# Minibinder substitutions against the Candidatus Saccharibacteria transcriptional repressor NrdR-like N-terminal domain-containing protein

Target sequence: MICIYCLSQKTRVLNSRAHRKNPLVWRRRTCTSCGKIFTSYERPSCDDLLIENSHGESNRFNIGTLTISIYLASQHNKKQALYDSFYIAQTVELEVIKISANRLPNDHINTYDLVKITYSILRRFDEAIAMQYAIQQGYISSIKRQRGRPSIQKNDNY

Starting minibinder: MSEFEELDELIDNASPEDIDDLFELVFFRYIEASGGNRDDAERYKGMLQRLIEAHEEADEEANQ

The predicted pose of the binder on its target:
Amino acid sequence: MICIYCLSQKTRVLNSRAHRKNPLVWRRRTCTSCGKIFTSYERPSCDDLLIENSHGESNRFNIGTLTISIYLASQHNKKQALYDSFYIAQTVELEVIKISANRLPNDHINTYDLVKITYSILRRFDEAIAMQYAIQQGYISSIKRQRGRPSIQKNDNY
Amino acid sequence: MSEFEELDELIDNASPEDIDDLFELVFFRYIEASGGNRDDAERYKGMLQRLIEAHEEADEEANQ
Repeated sequence: MICIYCLSQKTRVLNSRAHRKNPLVWRRRTCTSCGKIFTSYERPSCDDLLIENSHGESNRFNIGTLTISIYLASQHNKKQALYDSFYIAQTVELEVIKISANRLPNDHINTYDLVKITYSILRRFDEAIAMQYAIQQGYISSIKRQRGRPSIQKNDNY
Repeated sequence: MSEFEELDELIDNASPEDIDDLFELVFFRYIEASGGNRDDAERYKGMLQRLIEAHEEADEEANQ
């Protein structure tokens, strides 16, 4: 890998650390030309993960959007919610990649499927967060909200 | 010095007291980048992973 500061090809790896749970390796590198140290990250090259909306349009999965939705569902401890939302969003991403690999080309999961998967993972983590997320995203109707006005809402949010 | 170089150095030299604040800073940078620059988002994602591991190490030492 060339140096990110001076573009010299004279770099070497000082050490490497594989992530315990994700397909990620970080490497600490040194440039023997300029003497600077930098970090590089290595992960499998993946095609863009696409999610189909209610109108049949496919858009790139936005993990930031999902992370914020989980964060908003996790209000009891805001500092811990940052860690949890990041971890859970990554877990969902990996699960969606696995599910998409078993589908035909152009058979993308939709936003409703993504909310369902996220809810299922959240339940294993914290059922209160899972319930709040499902209400937020319209996956589970509040009895107080839905009683007396039956509607099927297609929500493209996740 | 680039912002990524500064963050890399801060993470590498972080005391246990600094880890949570660095995580919060990098977390919101990651969210912002996720809507735009995917290369930046992947760099921030890697930094968050390192901070999680550093946080776990700090917890283990505190429980000695």

All structures and binding outcomes here are computed predictions, not measurements.

## D8L and L48F

With D8L and L48F in place, predicted binding is weaker than for the running best, the starting design. Neither the binder's D8 (helix 1) nor its L48 (helix 3) has a steady target contact beforehand. The more hydrophobic mutant cannot be docked confidently and is dropped.

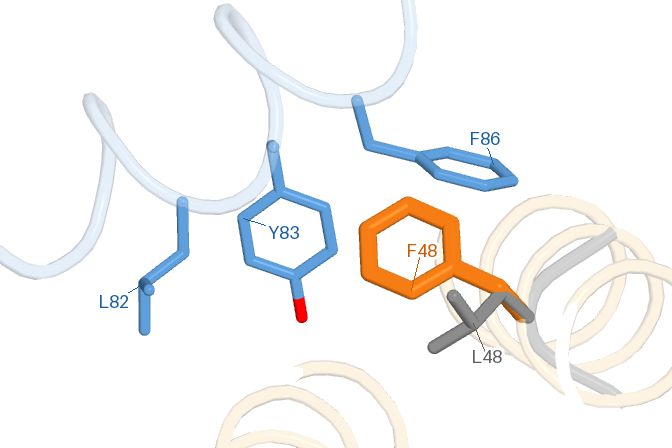
L48F overlaid on the earlier pose near target L82, Y83 and F86, with the old side chain gray, the new one orange and target residues blue. Only one of the repeated predictions is pictured each time, with dashes for its possible hydrogen bonds; only those that persist from model to model count as bonds in the text.

## I31A and R38Y

The I31A/R38Y form is predicted to perform worse than the running best. It trims a helix 2 side chain and removes a positive charge from helix 3. Neither original residue holds the target steadily, and the mutant's placement is uncertain, so contacts offer no explanation.

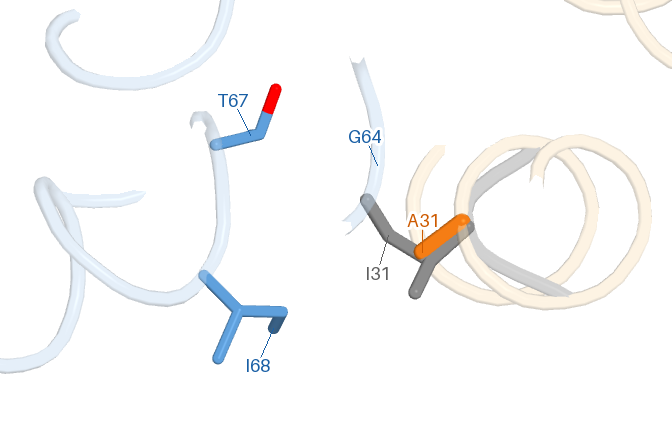
I31A overlaid on the earlier pose, with target G64, T67 and I68.

## I19E and D20E

Modelling I19E with D20E suggests poorer binding. These helix 2 substitutions add one carboxylate and lengthen another, at positions without stable target contacts. No reliable pose emerges, and the starting design stays.

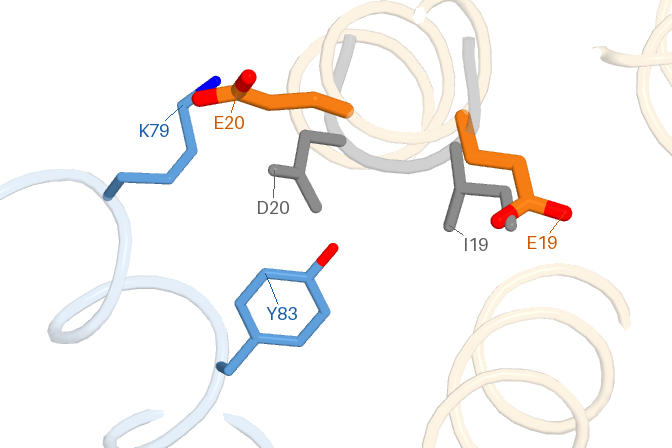
I19E and D20E overlaid on the earlier pose, with target K79 and Y83.

## F23I and M47K

With F23I and M47K, binding is expected to be weaker than for the running best. Helix 2 loses an aromatic ring and helix 3 gains a charge. Neither position has a consistent partner beforehand, and the mutant has no dependable pose that would reveal a cause.

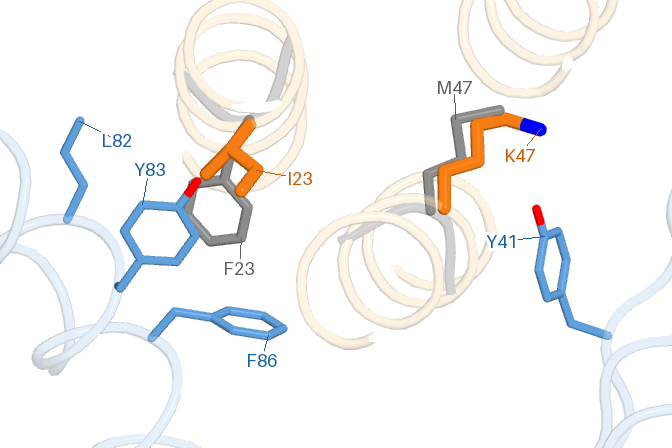
F23I and M47K overlaid on the earlier pose, with target Y41, L82, Y83 and F86.

## E42Y and E53N

The E42Y/E53N form fares worse than the running best in the prediction. It removes two helix 3 negative charges, neither steadily paired with the target. The model cannot place this mutant with confidence.

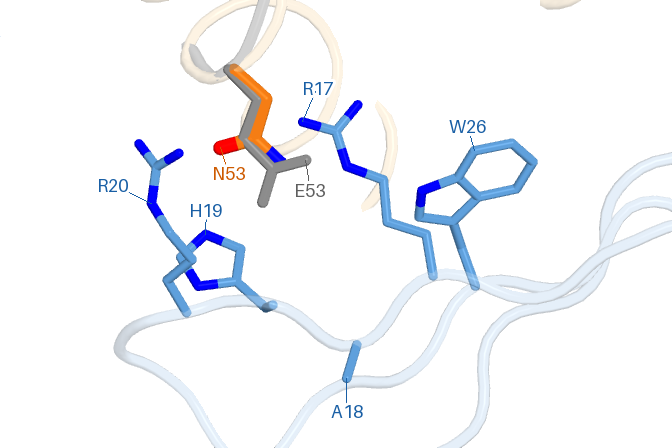
E53N overlaid on the earlier pose, with target R17, H19, R20 and W26.

## D20N and F28L

The calculation for D20N with F28L points to poorer binding. Helix 2 loses a charge and a ring, neither in stable contact with the target. Docking is again uncertain, and the starting design remains the running best.

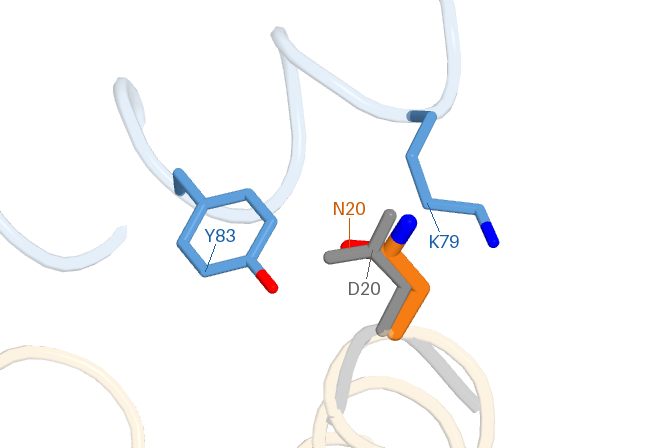
D20N overlaid on the earlier pose, with target K79 and Y83.

## I31V and K45S

With I31V and K45S in place, predicted binding is far stronger than for the running best. Neither old residue has a steady contact, but now the pose shifts. The binder's V31 (helix 2) rests against target G64, T67 and I68, and its S45 (helix 3) against target Y41 and F86. Elsewhere, binder E5 gains a salt bridge to target K36, binder D8 a hydrogen bond to target Y5, and binder F27 a contact with target Y71.

Shorter side chains may let the helices settle closer, and losing the lysine may ease repulsion near target R43. Neither substitution is tested alone, so they share the credit, and both are carried forward.

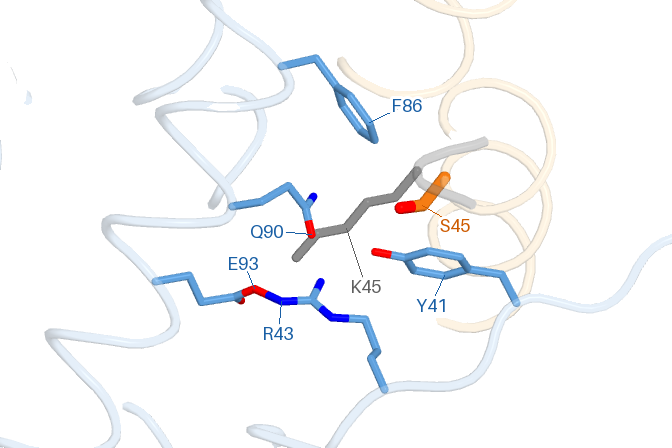
K45S with target Y41, R43, F86, Q90 and E93.

## S45P and I52D

The S45P/I52D form is predicted to perform far worse than the running best. In helix 3, the binder's S45 lies against target Y41 and F86, and its I52 against target Y83 and F86. The mutant loses the confident pose. Proline may distort the helix, and aspartate would put a charge against aromatic rings, so either could be responsible.

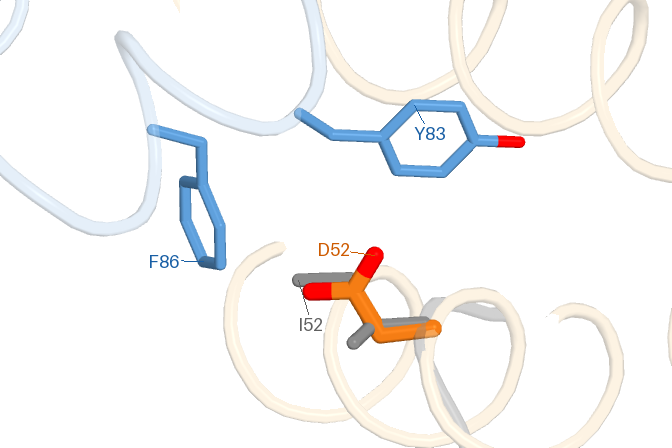
I52D overlaid on the earlier pose, with target Y83 and F86.

## D12Q and H55F

Modelling D12Q with H55F suggests much poorer binding. The binder's D12 (helix 1) forms a salt bridge with target R28, and its H55 (helix 3) leans on target Y83. Neutral glutamine cannot keep that charge pair, and phenylalanine lacks histidine's polar nitrogens. The mutant has no reliable pose to separate these effects.

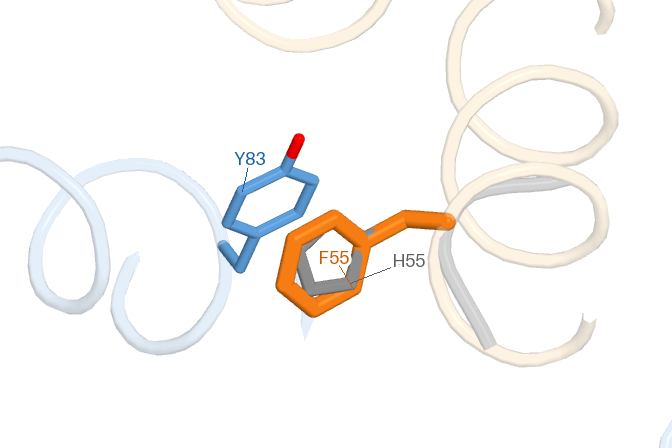
H55F overlaid on the earlier pose, with target Y83.

## E5Q and L48R

With E5Q and L48R, binding is expected to be far weaker than for the running best. Binder E5 (helix 1) touches target Y5 and pairs with target K36, while binder L48 sits against target F86. Confident docking is lost, plausibly because one substitution removes a salt bridge and the other brings charge into a hydrophobic contact.

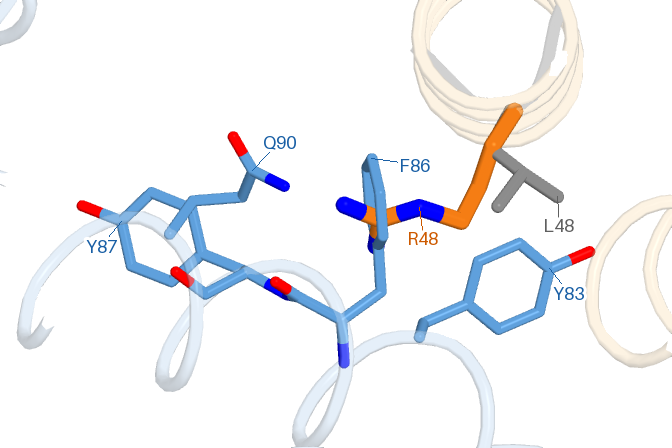
L48R overlaid on the earlier pose, with target Y83, F86, Y87 and Q90.

## L48Y and R50Y

The L48Y/R50Y form fares far worse than the running best in the prediction. Besides the leucine against target F86, it replaces the binder's R50 (helix 3), which lies along target W26 and T39 and hydrogen-bonds to the latter. That arginine is close to the like-charged target R28, yet this mutant without it has no dependable pose. The two rigid rings may fit poorly.

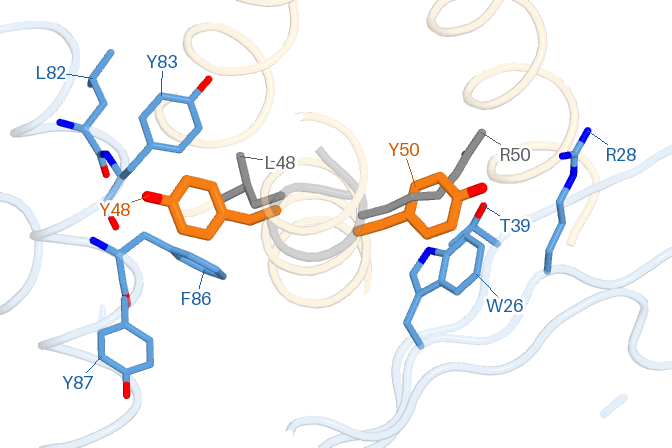
L48Y and R50Y overlaid on the earlier pose, with target W26, R28, T39, Y83 and F86.

## G46N and L48W

The calculation for G46N with L48W points to much poorer binding. Binder G46 (helix 3) just grazes target W26, T39 and Y41, and binder L48 meets target F86. Both substitutions add bulk, which may hold the helix off the surface, and the mutant cannot be placed reliably. Leucine seems to suit position 48, although each replacement comes with a second substitution.

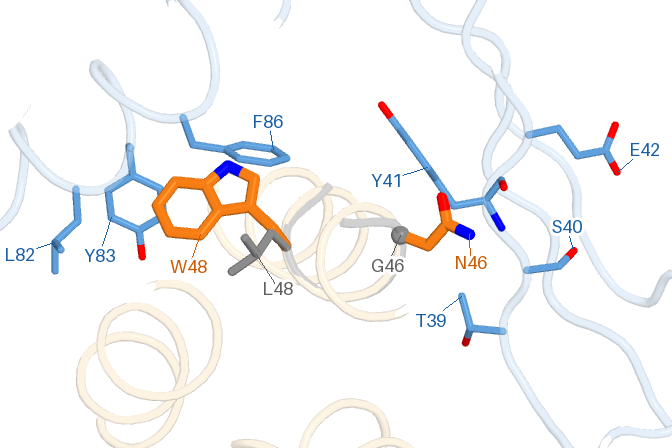
G46N and L48W overlaid on the earlier pose, with target T39, Y41, Y83 and F86.

## D20E and F23I

With D20E and F23I, predicted binding is far weaker than for the running best. Here binder D20 touches target K79 and hydrogen-bonds to target Y83, while binder F23 nestles among target L82, Y83 and F86. The mutant's pose is uncertain. A longer acid may misalign the hydrogen bond, and isoleucine may cover the hydrophobic patch less well. The I31V/K45S design remains the running best.

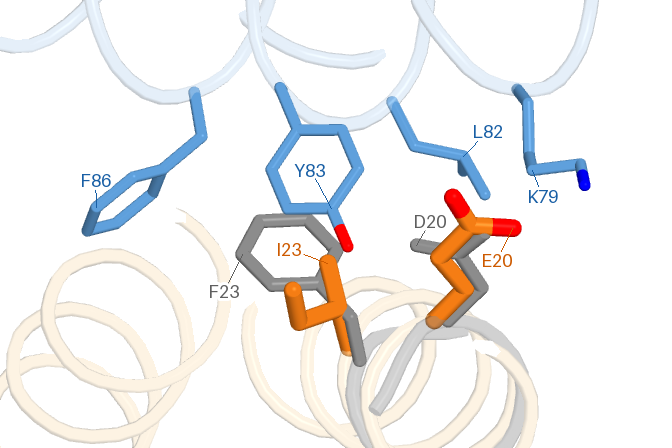
D20E and F23I overlaid on the earlier pose, with target K79, L82, Y83 and F86.

## F28L and Q49F

The F28L/Q49F form is predicted to perform better than the running best. In helix 3, binder Q49 touches target Y41, whereas F49 reaches target N22, L24, F86 and Q90. Binder F28 lies against target Y71 and L82, but L28 has no steady partner. Binder F27 also trades target Y71 for F86, and binder R50 loses its hydrogen bond to target T39.

The new ring's broader packing probably outweighs these losses, though neither substitution is isolated. F28L, which lost alongside D20N on the starting design, may simply be tolerated. Both are carried forward.

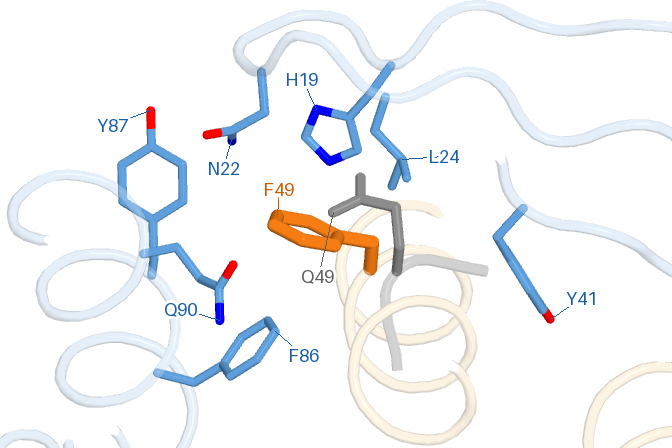
Q49F with target N22, L24, Y41, F86 and Q90.

## E42D and S45R

Modelling E42D with S45R suggests much poorer binding. Binder position 42 has no steady contact with either acid. Binder S45 touches target F86, and R45 keeps that contact while adding a hydrogen bond to target Q90 and a salt bridge to target E93. However, it also presses against the positively charged target R43. Repulsion or crowding may outweigh the new bonds, consistent with the earlier gain when binder K45 was replaced.

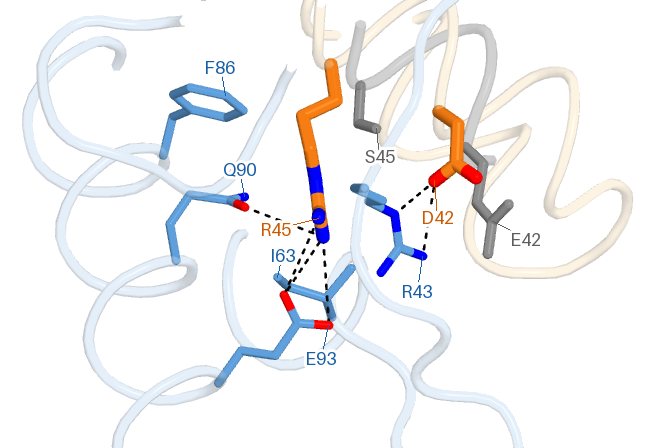
E42D and S45R with target R43, F86, Q90 and E93.

## G36I and A54L

With G36I and A54L, binding is expected to be about the same as for the running best. Binder G36 (helix 2) only brushes target R60, and I36 has no stable contact. Binder position 54 (helix 3) has none before or after, so the added bulk seems to find no partner. Binder E5 gains packing against target K36, but the mutant is not kept.

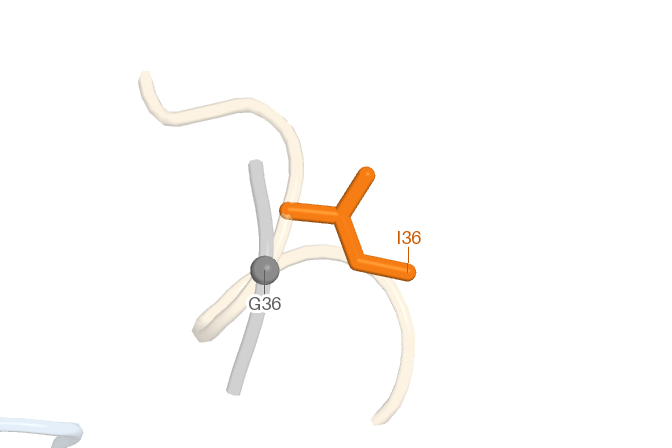
G36I, with no target residue close enough to draw.

## E42D and A54L

The E42D/A54L form performs on a par with the running best in the prediction. Binder D42 grazes target Y41, where E42 had no steady contact, and binder L54 again finds no partner. Neither is kept. The apparent tolerance of E42D points to S45R as the likely cause of the loss when those two were combined.

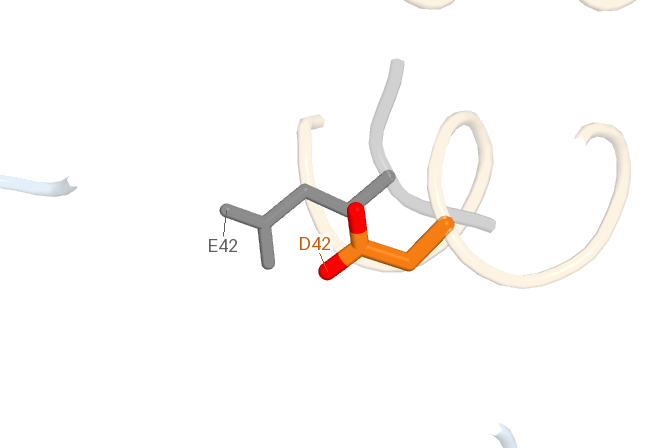
E42D, with no target residue close enough to draw.

## The resulting design and what the target wants

The overall best carries F28L, I31V, K45S and Q49F. It has a confident modelled interface and is predicted to bind far better than the starting design.

Final sequence: MSEFEELDELIDNASPEDIDDLFELVFLRYVEASGGNRDDAERYSGMLFRLIEAHEEADEEANQ

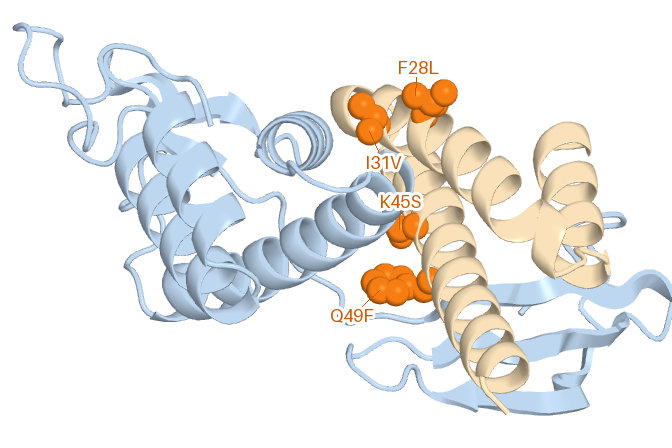
The final complex, with the target pale blue, the binder pale orange and side chains that differ from the start as orange spheres.

The predictions favor hydrophobic packing around target F86, supplied by binder F23, F27, Y30, L48, F49 and I52. Binder F23 and H55 cover target Y83, and binder Y30 hydrogen-bonds to target Q90. Compact side chains appear to suit the close approaches: binder V31 against target G64 and I68, and binder S45 beside target F86.

Around this core, the favored design meets the target's positive charges with acids. Binder E5, D12, D20, E53 and E56 pair with target K36, R28, K79, R17 and R20, respectively. Binder R38 pairs with target D48, and binder R50 hydrogen-bonds to target Y41.

The predictions argue against a long positive side chain at binder position 45. With less certainty, since the substitutions come in pairs, they also disfavor proline there, charge at 48 or 52, larger rings at 48, added bulk at 46, neutralizing E5 or D12, and replacing D20, F23, R50 or H55. Larger hydrophobic residues at binder positions 36 and 54 bring no predicted gain.